# Changing a minibinder against RNA 2',3'-cyclic phosphodiesterase

Target, RNA 2',3'-cyclic phosphodiesterase from Halobacillus: MSEHYFIGIKTSEEISKKLMEWQHSLKKTMNYKVWTDKEDMHITLKFLGSCSDDKIKEYVHELQSKQWPPGFTLTIGPAGSFGEEKRPRVFYADVEKAPSLVEMKKQVETVGEELGFPRENRTYRPHVTLAKKQAEGASPLSTSPKFSIFHQSYHMPVDSFSIFRIHPQQKPKYEEIATIKCSKRG

Starting minibinder: MSEREKRRKKRKKKLKKQFNEEMNELMRRFYEEADSSDEDDDDAWLMFEFALDDFFDDFSEIMKKV

Folding the sequences together gives this model.
């Protein structure tokens, strides 16, 4: 039976710790049913869906054989949300739509298209999901002071991206099966 | 393995197959919609990611009960 995969950038340990502080603070005012495990925090580049082992090996091979542009730095934050403003369904950290990130995604898409995966044509919205399936509470984004931790931003170096296998019944859910390195910074 | 455990395993395998089929259909419809949708819809990418995440979470909860 096929497994499910995506391509993404795992948050650094430093950033994951900062975003865990956001989760702890958020839990004081919101009751979400699902909280992203710190080991599962990531920025998605492309959803692959159900794939055979052979197809994934082919994708990994093509990505690893390619020369990638140099690593770059992303801004993570401030917080964002999706759904009703007072009680949003999803709470996330926004991610800078940096030219280097967009280029990385475009090259991942191009390799995928050559292998028969559909190309994503919708506007890319990079983010790190922190909590979802809202049940009760009031969002701190609608009630918090301007200088709360949810208005902060952090810088994260990006020197690689990975292919992840999804294990929906495990915690953490995402297994990093291959890593693709950027070239060295100039 | 008991007969109860064998029936439970078979049920889980059937549910996993059904989940894979439904996920593939969601992905297919997503890409069809992207080709024909309004280019100004900034939320469309988020909606798709969150719908996929919901599918996996719901499946995980179903499997806990099997």
């Amino acid at each position: 039976m096929s497994e499910h995969y995506f391509i993404g950038i795992k948050t650094s340990e430093e950033i994951s710790k900062k975003l865990m502080e956001w989760q702890h603070s958020l839990k004081k005012t919101m009751n979400y049913k699902v909280w992203t495990d710190k080991e599962d925090m990531h920025i998605t580049l492309k959803f692959l869906g159900s794939c055979s082992d052979d197809k994934i090996k082919e994708y990994v091979h093509e990505l690893q054989s390619k020369q990638w542009p140099p690593g770059f730095t992303l801004t993570i934050g401030p917080a964002g949300s999706f759904g009703e403003e007072k009680r949003p369904r999803v709470f996330y950290a926004d991610v800078e739509k940096a030219p280097s990130l967009v280029e990385m995604k475009k090259q991942v898409e191009t390799v995928g298209e050559e292998l028969g995966f559909p190309r994503e044509n919708r506007t890319y919205r990079p983010h790190v999901t922190l909590a979802k399936k809202q049940a009760e509470g009031a969002s701190p984004l609608s009630t918090s002071p301007k200088f709360s931790i949810f208005h902060q931003s952090y810088h994260m170096p990006v020197d690689s991206f990975s292919i992840f296998r999804i294990h929906p019944q495990q915690k953490p859910k995402y297994e990093e099966i291959a890593t693709i390195k950027c070239s060295k910074r100039g | 393995m008991s007969e109860r455990e064998k029936r439970r395993k078979k049920r889980k395998k059937k549910l996993k197959k059904q989940f894979n089929e439904e996920m593939n259909e969601l992905m297919r419809r997503f890409y069809e919609e992207a080709d024909s949708s309004d280019e100004d819809d900034d939320d469309a990418w988020l909606m798709f990611e969150f719908a996929l995440d919901d599918f996996f979470d719901d499946f995980s909860e179903i499997m806990k009960k099997v």

Every structure and binding outcome described here comes from computational prediction rather than measurement.

## Trial 1: Asp35→Glu

What does lengthening this acidic side chain in the binder's first helix do?

Result: Predicted binding is about the same, and the starting sequence remains the working design. Asp35 hydrogen-bonds to the target's Asn121, which the longer glutamate only grazes. Binder Asp40 gains contact with target Arg122, so the lost bond is either minor or compensated.

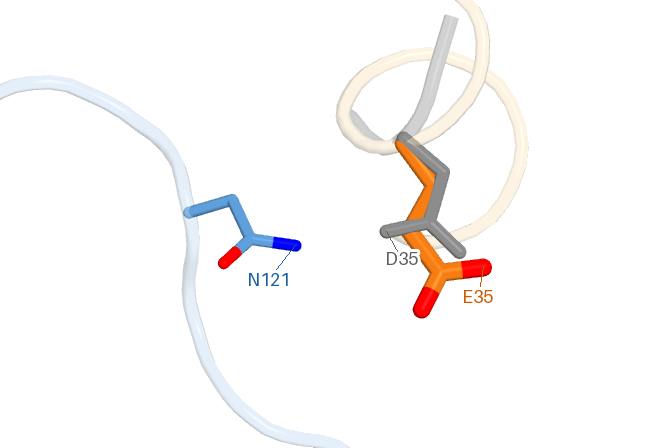
Asp35→Glu near target Asn121, with the old side chain gray, the new one orange and target residues blue. Only one of the repeated predictions is pictured each time, with dashes for its possible hydrogen bonds; the text follows the consensus of the predictions, so the two can differ.

## Trial 2: Phe50→Ile

How does a branched side chain compare with a ring in the second helix?

Result: The variant is predicted to bind more weakly, so Phe50 stays. Phenylalanine lies against the target's Phe82, Val90 and His127, whereas isoleucine misses His127. A broad, flat ring probably covers this partly aromatic patch better.

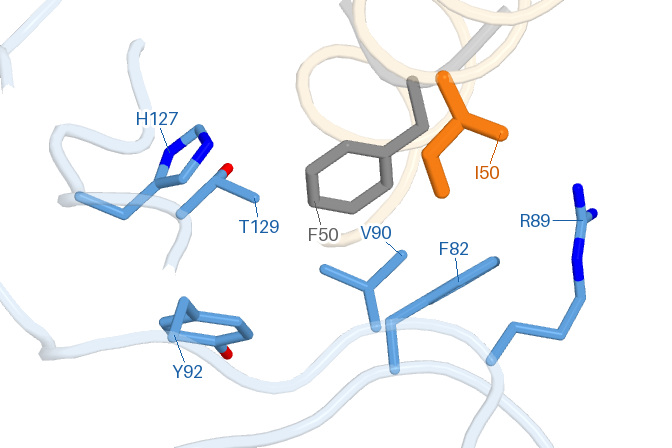
Phe50→Ile with target Phe82, Arg89, Val90, Tyr92, His127 and Thr129.

## Trial 3: Ser37→Trp

What happens with a bulky residue in the loop between the helices?

Result: This change is predicted to weaken binding and is dropped. Neither residue touches the target consistently. Elsewhere, despite some new contacts, binder Lys16, Phe19 and Phe30 lose their hold on target Met1, His4 and Arg122, respectively. The effect seems indirect, perhaps a shift in how the first helix sits.

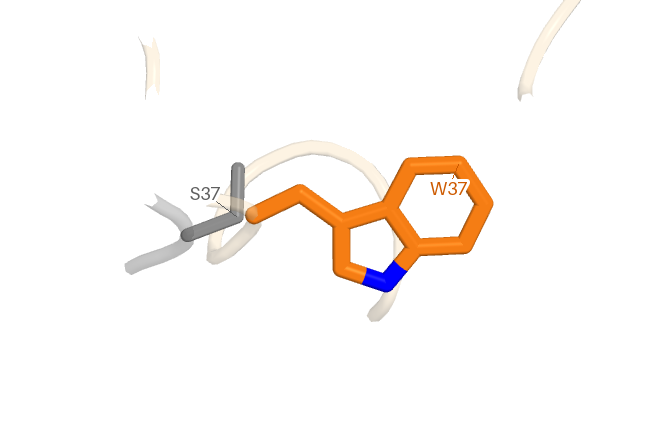
Ser37→Trp, with the old binder laid onto the new pose and no target residue close enough to draw.

## Trial 4: Asp53→Ala

What follows from trimming this second-helix aspartate to a methyl group?

Result: The alanine variant is predicted to bind more weakly, and Asp53 is kept. Aspartate rests against the target's Lys132 and forms a salt bridge with it. Alanine is uncharged and hardly reaches the lysine, so the missing charge pair is the likely cause.

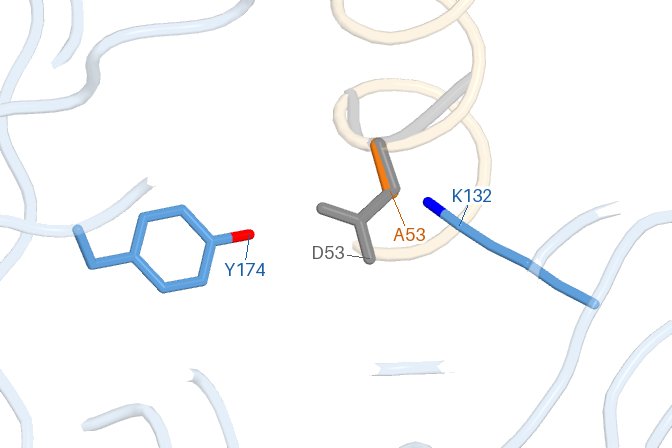
Asp53→Ala with target Lys132 and Tyr174.

## Trial 5: Asn20→Leu

How does the first helix respond when an amide gives way to a similarly sized hydrocarbon?

Result: Binding is predicted to be much weaker, so Asn20 remains. Asparagine hydrogen-bonds to the target's His4, which leucine's side chain cannot do. That bond may help position the helix, but the variant cannot be placed reliably on the target, leaving the explanation uncertain.

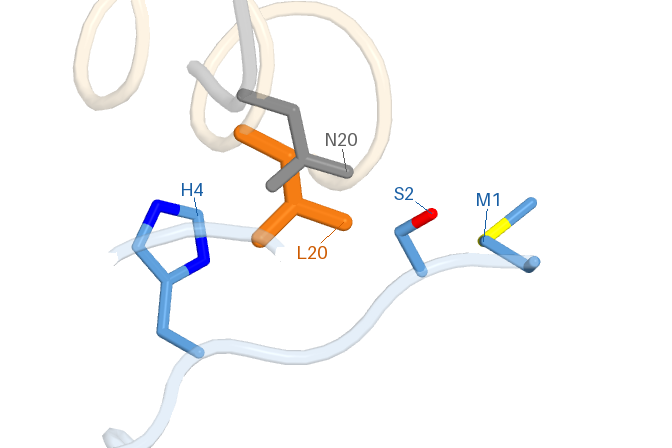
Asn20→Leu with target Met1, Ser2 and His4.

## Trial 6: Tyr31→Lys

What is the effect of a flexible, positive side chain at this first-helix position?

Result: Predicted binding hardly moves, and the working design keeps Tyr31. Tyrosine lies along the target loop of Pro118, Arg119 and Glu120, while lysine touches only Pro118. The ring's wider coverage apparently adds little.

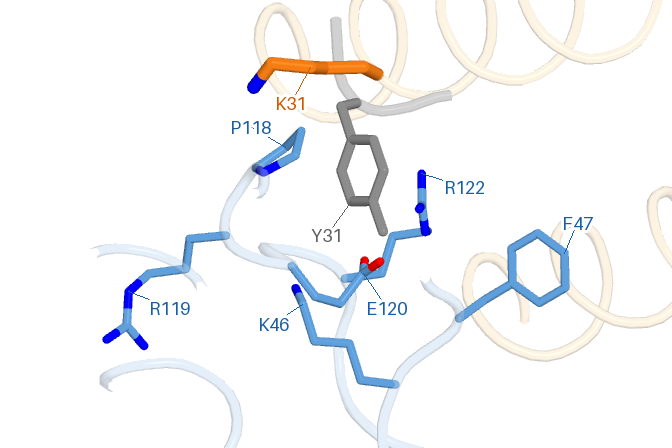
Tyr31→Lys with target Lys46, Phe47, Pro118, Arg119, Glu120 and Arg122.

## Trial 7: Leu46→Asn

What does a polar amide do early in the second helix?

Result: The change is predicted to weaken binding greatly and is discarded. Leu46 nestles against the target's Phe82, Arg125 and His127. Asparagine offers less nonpolar surface and favors helices less, and either could matter. With no trustworthy model of this complex, its new contacts are unknown.

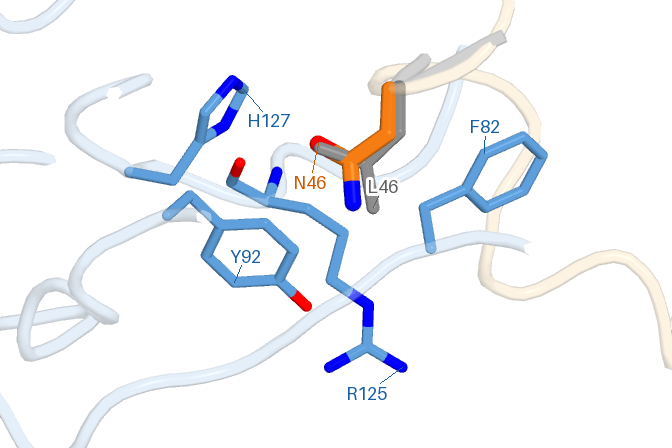
Leu46→Asn with target Phe82, Tyr92, Arg125 and His127.

## Trial 8: Leu52→Ile

Does it matter where this second-helix side chain branches?

Result: The variant is predicted to bind more tightly and becomes the working design. Both isomers rest on the target's Phe47. Binder Glu49 gains a hydrogen bond to target Thr44, while binder Lys16 and Trp45 lose contact with target Met1 and Phe47, respectively. Isoleucine may fit the ring better, but the contacts do not clearly explain the gain.

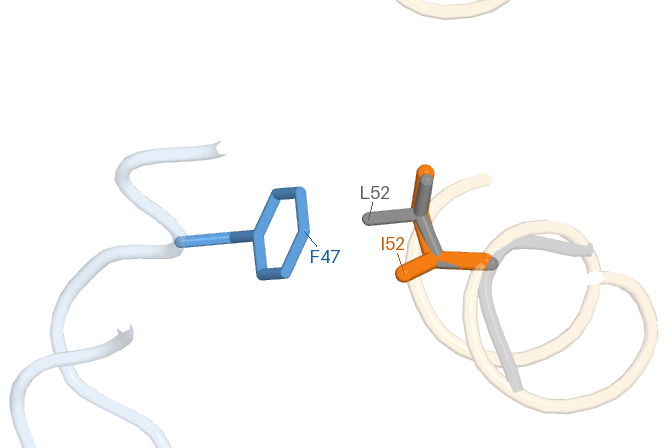
Leu52→Ile with target Phe47.

## Trial 9: Met27→Leu

How does a shorter, branched hydrophobic residue fare in the first helix?

Result: Leucine is predicted to weaken binding, so Met27 stays. Methionine spans the target's Phe47 and Gly49, but leucine meets only Phe47. Glycine has no side chain, and a long, flexible partner is probably better at reaching its backbone.

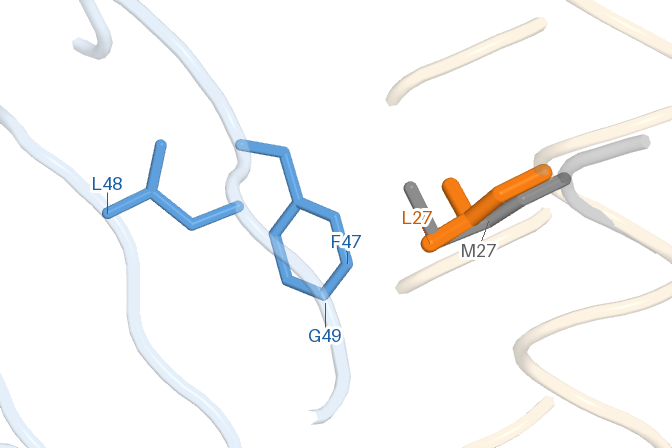
Met27→Leu with target Phe47, Leu48 and Gly49.

## Trial 10: Phe56→Met

What happens when this second-helix ring becomes a flexible chain?

Result: The design is predicted to bind more weakly, and the change is dropped. In the working design, Phe56 touches the target's His4, Phe47, Ile166 and Pro168. Methionine keeps all but Phe47, suggesting that the ring fills this space more completely. New contacts from binder Asn20 and Asn24 to target Ser50 do not make up the difference.

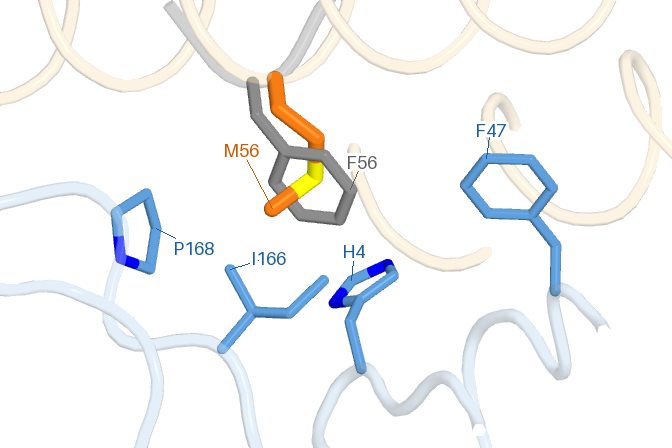
Phe56→Met with target His4, Phe47, Ile166 and Pro168.

## Trial 11: Phe56→Ile

What about a compact, branched side chain at the same position?

Result: Isoleucine is also predicted to weaken binding, so Phe56 is retained. It contacts the target's Ile166 and Pro168 but misses both His4 and Phe47. Hydrophobicity alone seems insufficient without the reach to meet those rings.

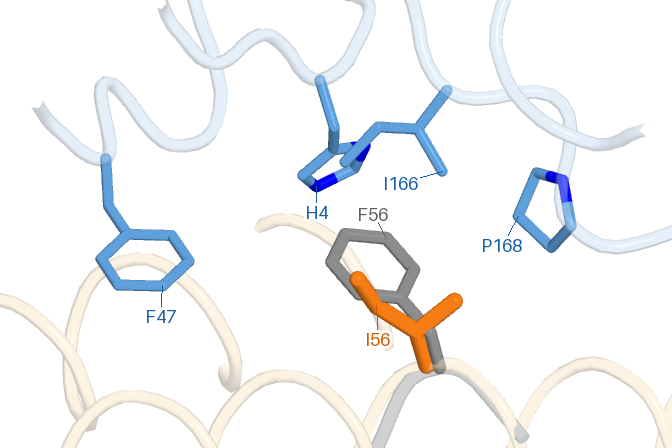
Phe56→Ile with target His4, Phe47, Ile166 and Pro168.

## Trial 12: Phe30→Tyr

What does adding a hydroxyl to this first-helix ring do?

Result: The variant is predicted to bind much more tightly and becomes the working design, with Ile52 carried along. Phe30 lies against the target's Arg122 and makes a backbone hydrogen bond with it. Tyrosine keeps the packing, though not that bond, and both touches and hydrogen-bonds to target Glu120.

A hydroxyl is a good donor for a carboxylate, which probably explains the gain. It comes even though binder Tyr31 loses contact with Glu120 and binder Glu49 loses its hydrogen bonds to target Thr44 and His127.

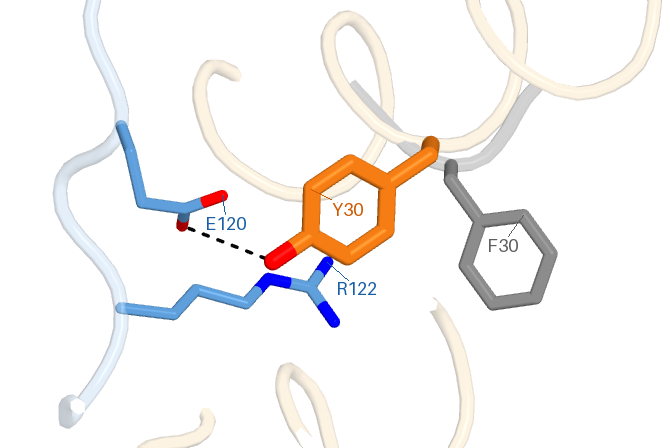
Phe30→Tyr with target Glu120 and Arg122.

## Trial 13: Phe19→Leu

How does a smaller, nonaromatic residue perform at this first-helix site?

Result: Weaker binding is predicted, and Phe19 stays. Its ring rests on the target's His4, whereas leucine makes no lasting contact with the target. Leucine is probably too short to replace this ring-to-ring contact.

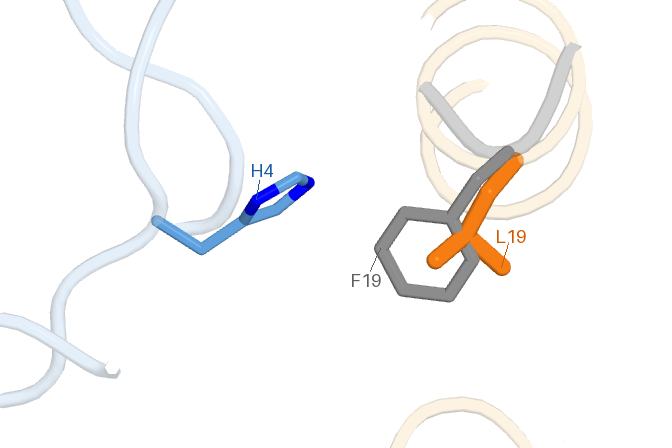
Phe19→Leu with target His4.

## Trial 14: Met47→Glu

What comes of introducing a negative charge at this point in the second helix?

Result: Predicted binding is essentially unchanged, and Met47 is kept. Both side chains touch the target's Phe82, and in the variant binder Leu46 does too. Glutamate's methylene groups may supply enough contact while its charge stays in water.

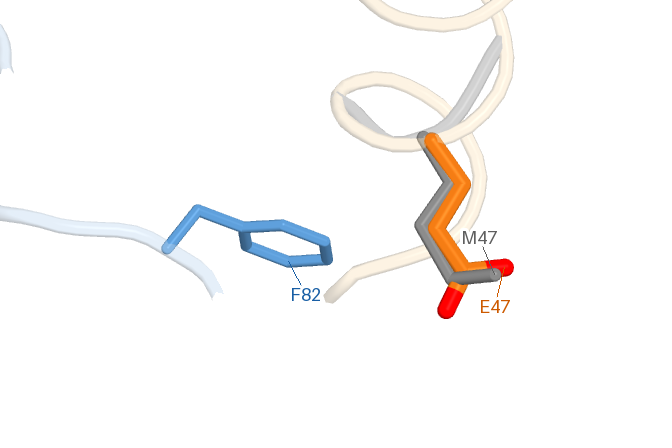
Met47→Glu with target Phe82.

## Trial 15: Phe56→Val

How does valine fare at this second-helix position?

Result: This design is predicted to bind far more weakly and is set aside. Valine retains only the target's Pro168, giving up His4, Phe47 and Ile166. It is the smallest replacement tried here and has the largest predicted penalty, consistent with a site that needs filling.

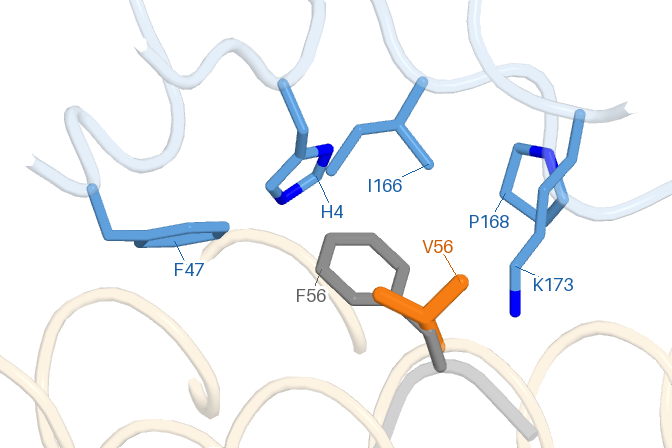
Phe56→Val with target His4, Phe47, Ile166, Pro168 and Lys173.

## Trial 16: Asp58→Glu

What does an extra methylene do to this second-helix acid?

Result: The variant is predicted to bind about as tightly, and Asp58 remains. Aspartate forms a salt bridge with the target's Lys133, which glutamate only brushes. This pairing seems more dispensable than that of binder Asp53 with target Lys132.

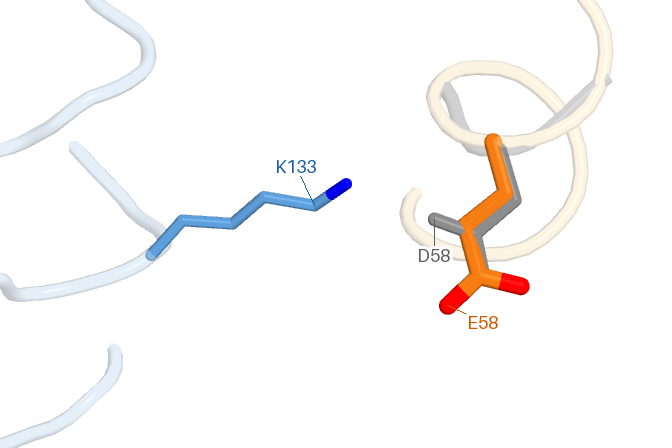
Asp58→Glu with target Lys133.

## Trial 17: Ser60→Ala

What follows from removing a hydroxyl late in the second helix?

Result: The change leaves predicted binding about level, so Ser60 stays. Serine hydrogen-bonds to the backbone of the target's Pro168, while alanine simply rests against that proline. Nonpolar contact and alanine's preference for helices may offset the lost bond.

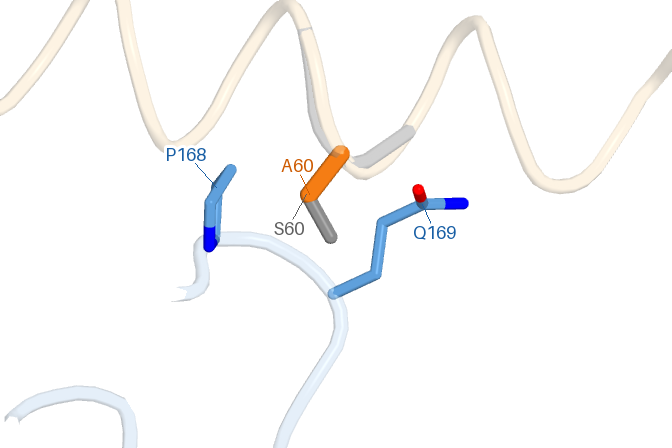
Ser60→Ala with target Pro168 and Gln169.

## Trial 18: Met27→Pro

What does proline do within the first helix?

Result: Proline is predicted to weaken binding sharply, and Met27 is retained. Contact with the target's Phe47 and Gly49 gives way to a glancing touch on Arg122. Binder Tyr30 also loses its grip on target Glu120 and Arg122. Proline lacks methionine's reach and cannot donate a backbone hydrogen bond, so it probably distorts the helix too.

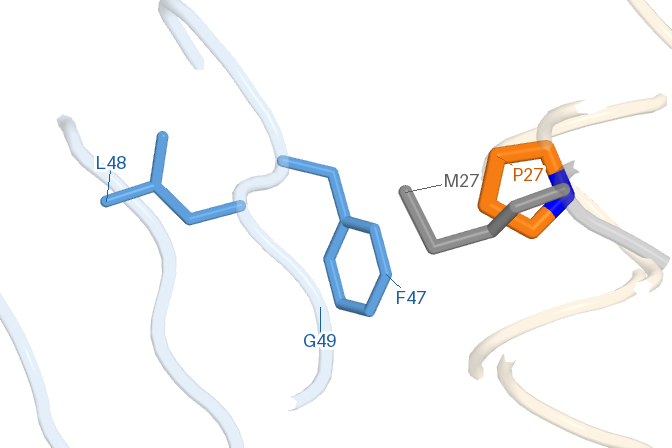
Met27→Pro with target Phe47, Leu48 and Gly49.

## The final design

The best design carries Phe30→Tyr + Leu52→Ile. It is predicted to bind much more tightly than the starting design, and its interface is modelled with confidence.

Final sequence: MSEREKRRKKRKKKLKKQFNEEMNELMRRYYEEADSSDEDDDDAWLMFEFAIDDFFDDFSEIMKKV

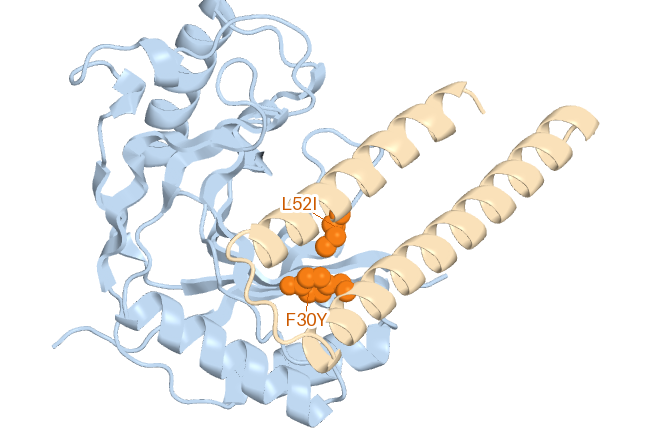
The final complex, with the target pale blue, the binder pale orange and the side chains of Phe30→Tyr + Leu52→Ile as orange spheres.

## What this target wants from a binder

The predictions favor hydrophobic side chains with the right reach and shape. On the binder, that means phenylalanine at 56 for target His4, Phe47, Ile166 and Pro168, at 50 for the patch around Phe82 and His127, and at 19 for His4. Around target Phe47, binder Met27 and Ile52 are preferred to leucine. Binder Leu46 suits the surface by target Arg125 and His127. Binder Trp45 makes broad contact nearby, though no trial tests it.

The favored polar pairings are binder Tyr30 with target Glu120, binder Asp53 with target Lys132, and probably binder Asn20 with target His4. Binder positions 31, 35, 47, 58 and 60 tolerate the replacements tried, so a visible contact is not always an important one.

The predictions argue against shrinking the aromatic residues at 19, 50 and 56, removing the charge at 53, or putting leucine at 20 or asparagine at 46. They also disfavor proline at 27 within the first helix and tryptophan at 37 in the connecting loop.